The target is a DUF538 domain-containing protein from a flowering plant. The site is a largely hydrophobic stretch of strands and connecting loops, with a few charged side chains.

Target sequence: MSSSEVIESERQNAEIYHGDEVCKQKCLEWLDEICLPKGVLPVPIFEIVEFGRNRSTGYVWIKLKNKIKEHKFKPINRAVSYDSEITCYSEERRLKKVTGIKSKEMFIWITVSDIYIEDPSSGKIFFAIPSGMRGDFPVSAFEPEDVKSNIDDKKNSRNSANNSKLTN

The starting design is a helical minibinder of 70 residues: SFKEEVAKTLEKLLDSSDEKEQRRKFGQLIRMFRKNGDKEILRQLIRIFKRFENNKIAREMVEAFEKIAQ

In silico complex, binder last:
Amino acid sequence: MSSSEVIESERQNAEIYHGDEVCKQKCLEWLDEICLPKGVLPVPIFEIVEFGRNRSTGYVWIKLKNKIKEHKFKPINRAVSYDSEITCYSEERRLKKVTGIKSKEMFIWITVSDIYIEDPSSGKIFFAIPSGMRGDFPVSAFEPEDVKSNIDDKKNSRNSANNSKLTN
Amino acid sequence: SFKEEVAKTLEKLLDSSDEKEQRRKFGQLIRMFRKNGDKEILRQLIRIFKRFENNKIAREMVEAFEKIAQ
């Protein structure tokens, strides 16, 4: 079954939003509701023409005005690409069967198929590919600075220090 | 180019959830490197797959690629 056929099937019971500002708001609310950090997707750089969510199945689609061929995604320190249509099935702390996202590892582009947190107390979030291989990253790297700065007592906002450790 | 052909084969392996297809592409990569022998690309593949050390096929690929690199 093609993704177009799935989207048409899912639309009947879905919330569907149009317009960049509203879609971005709903996308961030969705990530919050399923307990994933808002930064798992670089929503501010998207230009979203349609956002759909079927709450009964967890299916979500994000239609971008234009695909994004290459974006430096800071939380994982890698180039990523986004097709003009991104889809997944979401559940608490997990995006499954993701389509439309690839990450570059050295000289190859690797499809992202799942993004999830297994143990919230571990502070780790995983990005998996279709073959079952996966990488882990600190959850804190994906949290927006604005959320952290809500507390006035400054001097304590140094958590921006580590999006990561190297490796590549 | 050789690098492009390796990338295509590797991307198909990584995009497959079917173990038979993964092993078929693995064998294809082995044959390509035995014929060509490009050490730089081979070292890059070894580094990529060492990141997935908890995956059985990734460990087998590292072992095989290291033998070819010797």
């Amino acid at each position: 079954m093609s993704s177009s056929e799935v989207i048409e099937s899912e639309r009947q019971n879905a919330e569907i939003y149009h317009g960049d500002e509203v879609c971005k708001q709903k996308c961030l609310e969705w990530l919050d509701e399923i307990c994933l950090p808002k930064g798992v997707l670089p929503v501010p750089i998207f230009e979203i023409v349609e956002f759909g969510r079927n709450r009964s199945t967890g299916y979500v689609w994000i239609k971008l005005k234009n695909k994004i061929k290459e974006h430096k995604f800071k939380p994982i320190n890698r180039a990523v690409s986004y097709d003009s249509e991104i889809t997944c099935y979401s559940e608490e702390r997990r995006l499954k069967k993701v389509t439309g996202i690839k990450s570059k590892e050295m000289f190859i582009w690797i499809t992202v198929s799942d993004i999830y947190i297994e143990d919230p107390s571990s502070g780790k979030i995983f990005f998996a590919i279709p073959s079952g291989m996966r990488g882990d990253f600190p959850v804190s790297a994906f949290e927006p600075e604005d959320v952290k700065s809500n507390i006035d007592d400054k001097k304590n906002s140094r958590n921006s220090a580590n999006n990561s450790k190297l490796t590549n | 180019s050789f690098k492009e052909e390796v990338a295509k084969t590797l991307e198909k392996l990584l995009d497959s959830s079917d173990e038979k297809e993964q092993r078929r592409k693995f064998g294809q990569l082995i044959r390509m490197f035995r014929k060509n022998g490009d050490k730089e690309i081979l070292r890059q593949l070894i580094r990529i797959f060492k990141r997935f050390e908890n995956n059985k096929i990734a460990r087998e690929m590292v072992e095989a690629f290291e033998k070819i690199a010797q």

Residues numbered up to 70 below are the binder's, and all higher numbers are the target's. Every structure and outcome here is computed rather than measured.

## Design 1: Leu14Tyr

Leu14, in helix 1, rests against the target's Ile110, Ile129 and Met133 and shares a backbone hydrogen bond with Ser131. Predicted binding for Leu14Tyr is weaker than for the starting design. The ring adds Ile108, but Glu11 loses its hydrogen bond to the Trp109 backbone. The hydroxyl probably suits this greasy patch poorly.

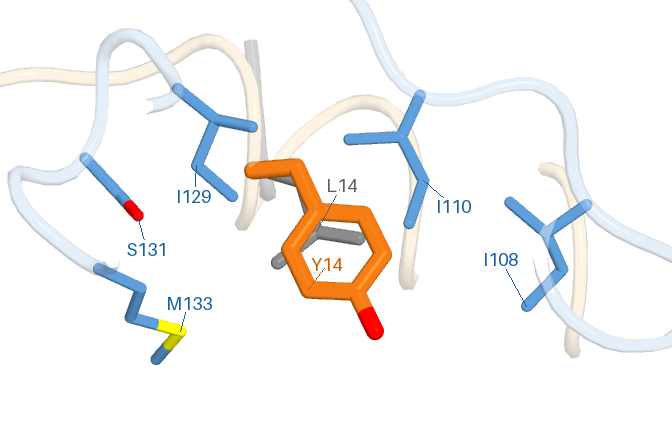
Leu14Tyr, with the old side chain gray, the new one orange and target residues, including Ile108, Ile110 and Met133, blue. The close-ups each come from a single predicted structure, whose polar contacts are dashed; the text follows the consensus of the predictions, so the two can differ.

## Design 2: Lys3Tyr, Leu10Trp, Ile48Trp

In helix 1, Lys3 touches Phe107 and Leu10 touches Ile108, while Ile48 in helix 3 meets Glu105 and Met106. With all three made aromatic, the binder is expected to bind about equally well. Tyr3 keeps Phe107, Trp10 adds Met106 and Phe107, and Trp48 hydrogen-bonds to Glu105 and trades Met106 for Met133. Leu45 loses Phe107, so gains and losses may cancel.

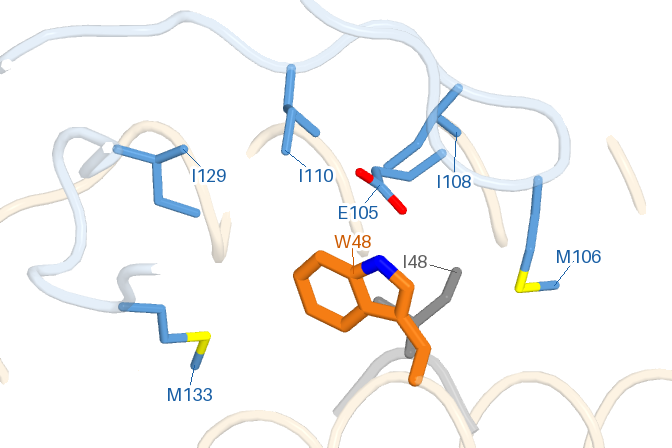
Ile48Trp beside the target's Glu105, Met106 and Met133.

## Design 3: Glu11Trp

Glu11, in helix 1, leans on Ile108 and hydrogen-bonds to the Trp109 backbone. In the modelled complex, Glu11Trp binds about as favorably as the starting design. Tryptophan keeps a bond to that backbone but gives up Ile108, so its bulk appears to buy nothing.

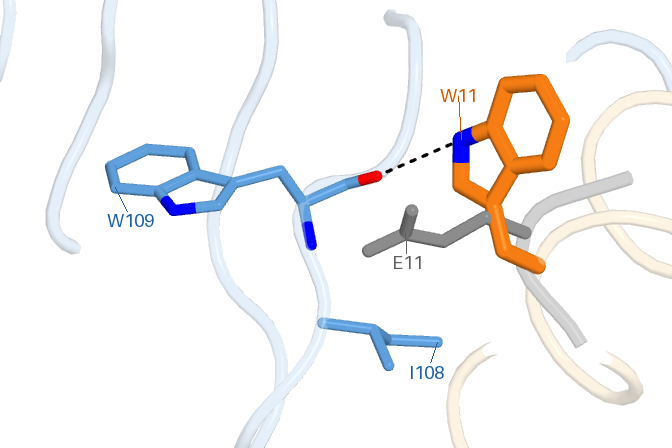
Glu11Trp with the target's Ile108 and Trp109.

## Design 4: Leu10Gln, Leu14Phe, Leu45Phe

Leu10 touches Ile108, Leu14 the patch around Ile110, and Leu45, in helix 3, Phe107. Together these changes sharply decrease predicted affinity. Phe14 adds Ile108 and Phe45 adds Met106, but the hydrogen bonds from Glu11 to Trp109 and Asp15 to Thr111 disappear. Polar Gln10 against Ile108 is one possible cause, though this design cannot separate the three.

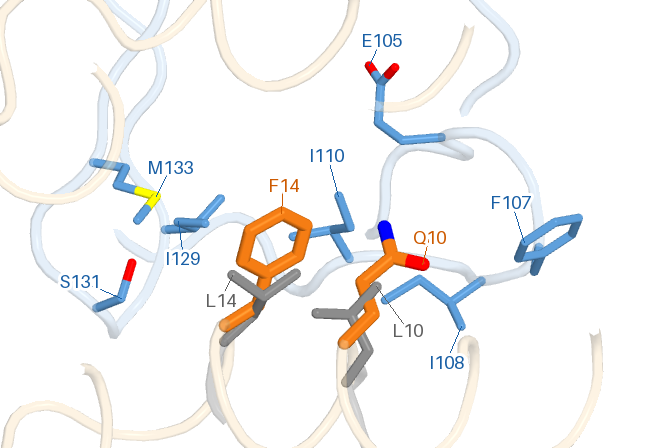
Leu14Phe and Leu10Gln near the target's Phe107, Ile108 and Ile110.

## Design 5: Ser16Gln

Ser16, in the loop after helix 1, only grazes Pro130 and Ser131. Ser16Gln is predicted to hurt binding badly. The variant cannot be placed reliably on the target, so there are no contacts to explain the loss.

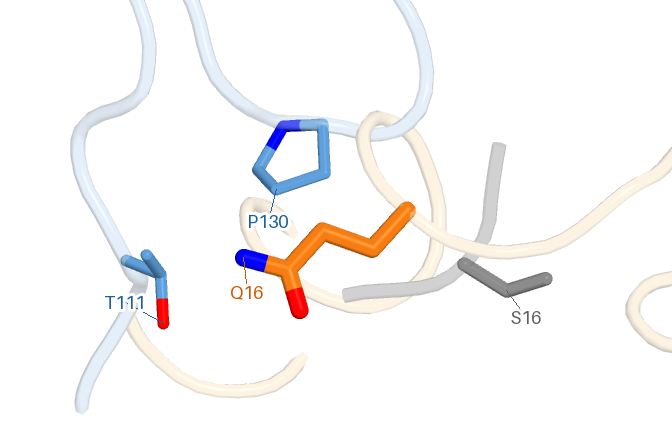
Ser16Gln laid onto the earlier design's pose, near the target's Thr111 and Pro130.

## Design 6: Ile41Ser

Ile41, in helix 3, sits against Phe107. Computed binding strength for Ile41Ser is lower than for the starting design. Serine hardly reaches Met106 or Phe107, and Glu11 and Leu14 also lose contacts. The Phe107 ring likely needs the hydrophobic cover.

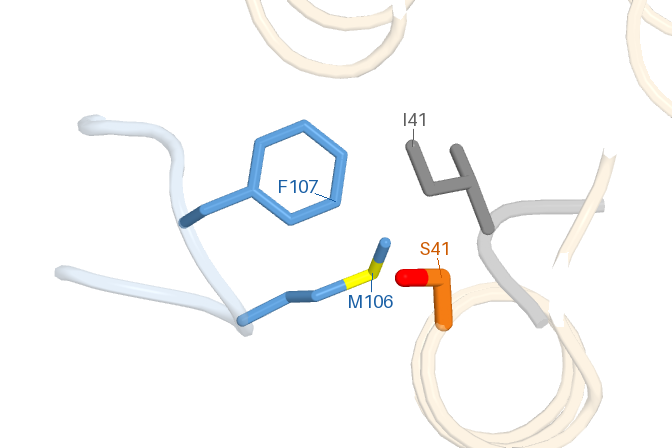
Ile41Ser beside the target's Met106 and Phe107.

## Design 7: Leu13Phe

Leu13, in helix 1, just brushes Ser131. With Leu13Phe, the binder is expected to bind worse. The ring reaches Met133 while Leu14 loses it, which suggests that it displaces a more useful contact.

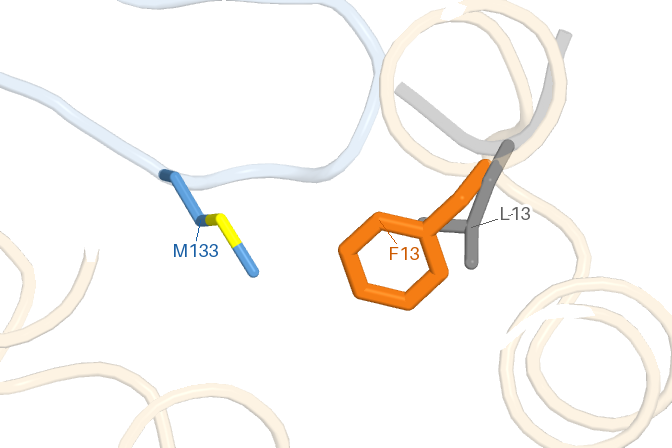
Leu13Phe and the target's Met133.

## Design 8: Leu14Phe

Leu14, on Ile110, Ile129 and Met133, now changes to phenylalanine alone. The modelled variant binds more favorably than the starting design and becomes the current lead. Phe14 keeps leucine's contacts and adds Ile108. Elsewhere Gln22 hydrogen-bonds to the Ser131 backbone, Phe52 gains Ile129 and Ile57 gains Met133. A plain ring probably fills the patch without the cost of tyrosine's hydroxyl. Design 4's loss thus appears to involve its other changes.

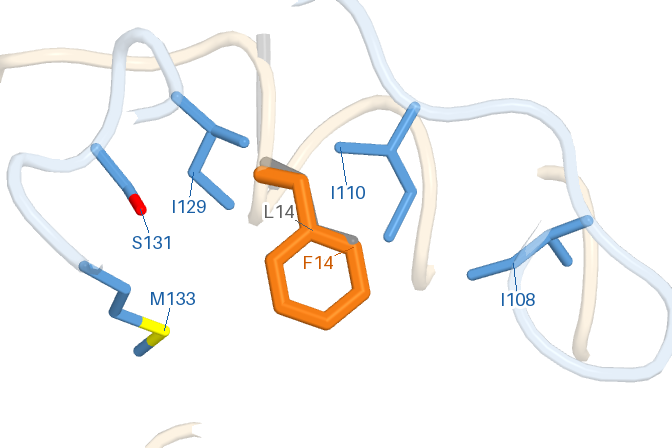
Leu14Phe among the target's Ile108, Ile110, Ile129 and Met133.

## Design 9: Ile48Phe, Phe52Ala, Ala58Val

In helix 3, Ile48 touches Glu105, Met106 and Ile108, and Phe52 covers Ile129, Met133 and Arg134. Ala58, in helix 4, meets Met133. The three changes greatly reduce predicted affinity relative to the current lead. Phe48 trades Ile108 for Met133, while Ala52 and Val58 make only glancing contact. Losing the Phe52 ring is a plausible cause, though it is not isolated.

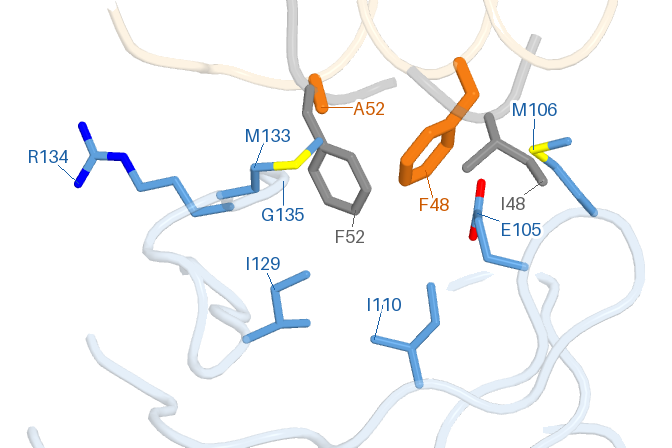
Ile48Phe and Phe52Ala with the target's Glu105, Met133 and Arg134.

## Design 10: Val6Met, Ser16Ile, Phe52Tyr

Val6, in helix 1, touches Phe107, Ser16 skims Pro130 and Ser131, and Phe52 lies across Ile129, Met133 and Arg134. This combination is predicted to damage binding severely. Met6 and Ile16 keep the same partners, while Tyr52 exchanges Ile129 for Gly135. Either the hydroxyl or the added bulk at 6 or 16 could be responsible.

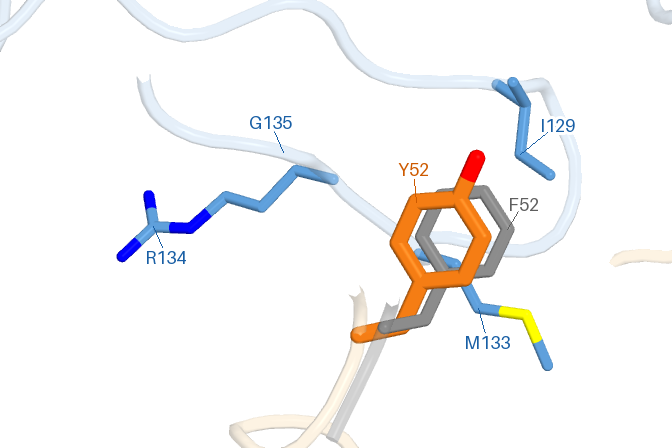
Phe52Tyr near the target's Ile129, Met133, Arg134 and Gly135.

## Design 11: Phe52Met

Here only Phe52, with those same three partners, changes. Predicted binding for Phe52Met is weaker than for the current lead. Methionine retains just Met133, and Ile48 loses Ile108. A flexible chain apparently cannot cover the surface that a flat ring does.

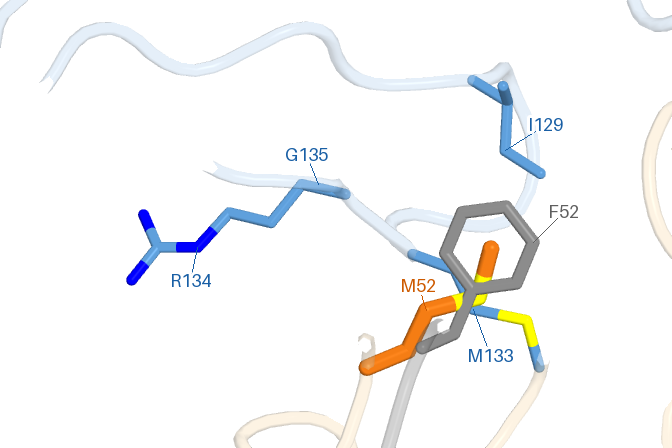
Phe52Met with the target's Ile129, Met133 and Arg134.

## Design 12: Arg51Phe

Arg51, in helix 3, forms a salt bridge with Glu105 but lies close to the target's positive Arg78. With Arg51Phe, the binder is expected to bind better, and this becomes the current lead. Phe51 lies against Glu105, Gly135 and Phe137, and Phe52 gains Ile110. New packing and relief from repulsion likely outweigh the lost salt bridge.

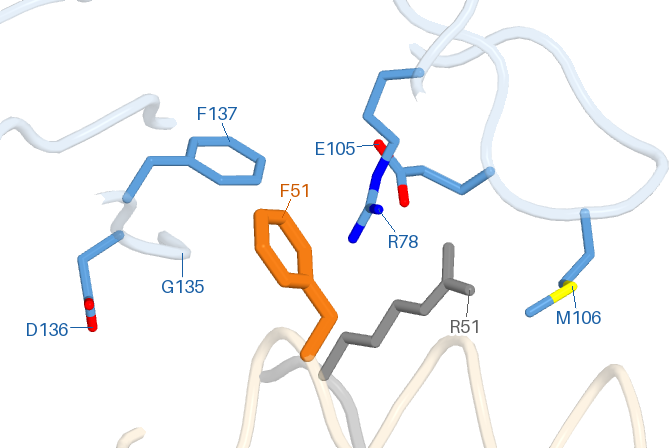
Arg51Phe among the target's Arg78, Glu105, Gly135 and Phe137.

## Design 13: Phe14Gln

Phe14 contacts Ile108, Ile110, Ile129 and Met133. In the modelled complex, Phe14Gln binds less favorably than the current lead. Glutamine adds hydrogen bonds to the backbone of Trp109 and Thr111 but keeps only Ile110 of the hydrophobic partners. The polar bonds seem not to repay the lost packing.

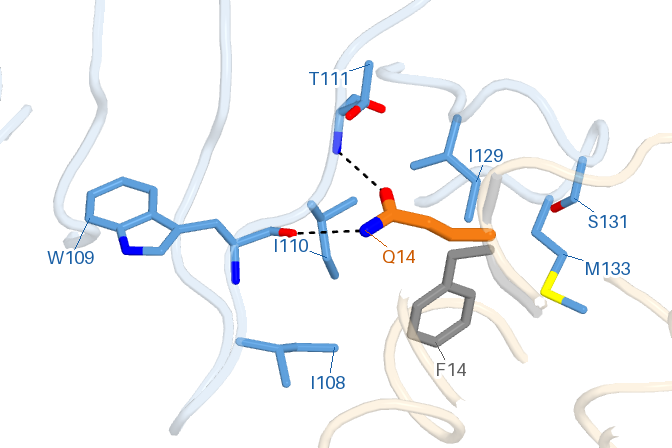
Phe14Gln beside the target's Trp109, Ile110 and Thr111.

## Design 14: Glu53Pro

Glu53, in the loop after helix 3, makes no lasting contact with the target. Glu53Pro leaves predicted affinity essentially unchanged and is not kept. Proline also stays clear of the target, which may explain the tolerance, although Phe52 loses Ile110.

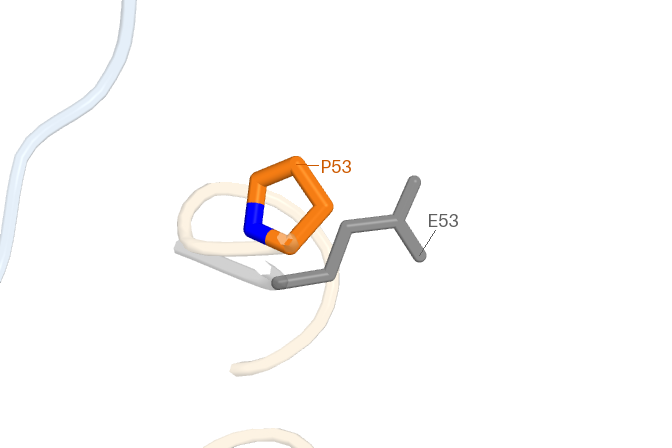
Glu53Pro, with no target residue close enough to draw.

## Design 15: Ser16Thr

Ser16 still lies at the fringe of Pro130 and Ser131. Ser16Thr seems not to matter for computed binding, so serine stays. Threonine makes the same faint contacts, and this loop may accept a small residue more readily than the longer glutamine.

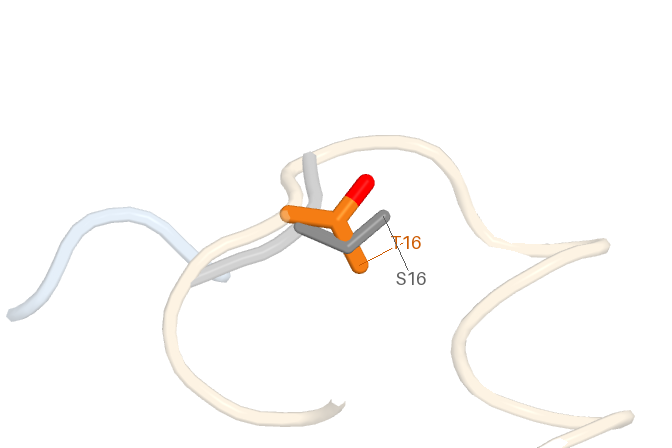
Ser16Thr, with no target residue within drawing range.

## Design 16: Glu11Asn, Arg34Lys, Asn54Glu

Glu11 by now only brushes Trp109, Arg34 in helix 2 has no stable target contact, and Asn54, in the loop after helix 3, grazes Arg134. Predicted binding with these changes is stronger, and all three enter the current lead. Glu54 forms a salt bridge with Arg134, while Asn11 remains marginal and Lys34 uninvolved. The charge pair is the likeliest explanation, but no design tests it alone.

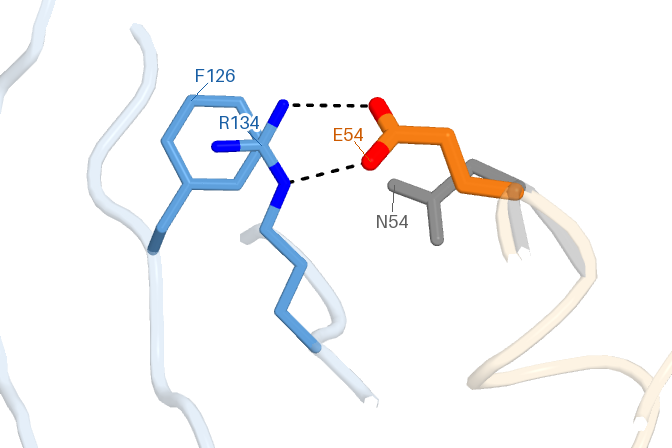
Asn54Glu with the target's Phe126 and Arg134.

## Design 17: Arg47Val

Arg47, in helix 3, rests on Met106. With Arg47Val, the binder is expected to bind about as well, and the current lead stands. Valine keeps Met106, suggesting that this contact needs nonpolar surface more than charge.

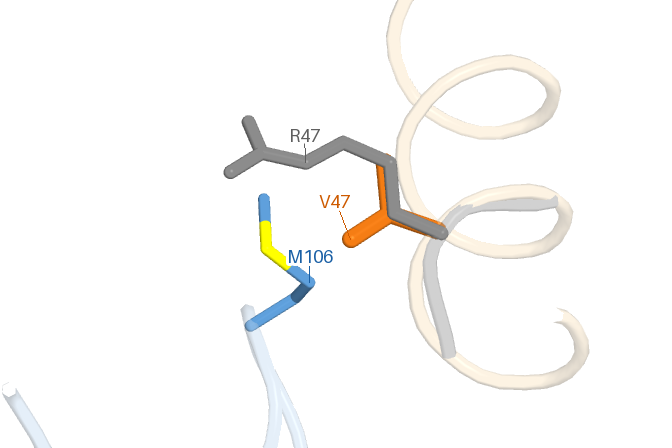
Arg47Val beside the target's Met106.

## Design 18: Lys56Pro

Lys56, in helix 4, has no persistent partner on the target. The modelled Lys56Pro variant binds about as favorably as the current lead and is not kept. Proline makes no steady contact either, and is probably tolerated because it sits at the start of the helix.

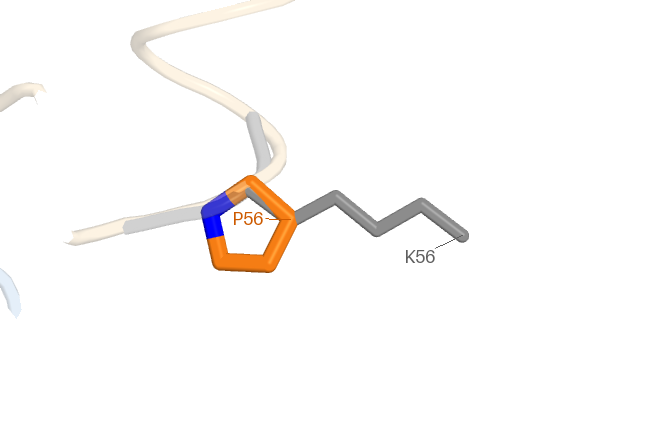
Lys56Pro, with no target residue near enough to show.

## What the target wants

The best overall is design 16, which carries Glu11Asn, Leu14Phe, Arg34Lys, Arg51Phe and Asn54Glu. It is predicted to bind far better than the starting design, with a confidently modelled interface.

Final sequence: SFKEEVAKTLNKLFDSSDEKEQRRKFGQLIRMFKKNGDKEILRQLIRIFKFFEENKIAREMVEAFEKIAQ

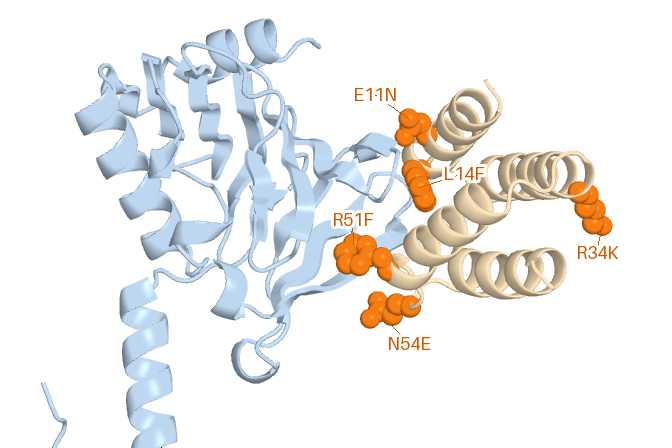
The final complex, with the target pale blue, the binder pale orange and side chains that differ from the start as orange spheres.

The predictions favor an interface built on phenylalanines: Phe14 on the target's Ile108, Ile110, Ile129 and Met133, Phe52 across Ile110, Ile129, Met133 and Arg134, and Phe51 against Gly135 and Phe137. They also favor hydrophobic cover for the Met106 and Phe107 loop, which Val6, Ala7, Leu10, Ile41 and Ile48 help provide. A small residue suits position 16, and an acidic one at 54, facing Arg134, probably helps.

They disfavor polar groups at 14, serine at 41, methionine in place of the ring at 52, phenylalanine at 13, glutamine at 16 and, probably, positive charge near Arg78. Extra aromatic bulk at 3, 10 and 48 together, or at 11, brings no predicted gain, so a ring seems to pay only where the target has hydrophobic surface left to cover.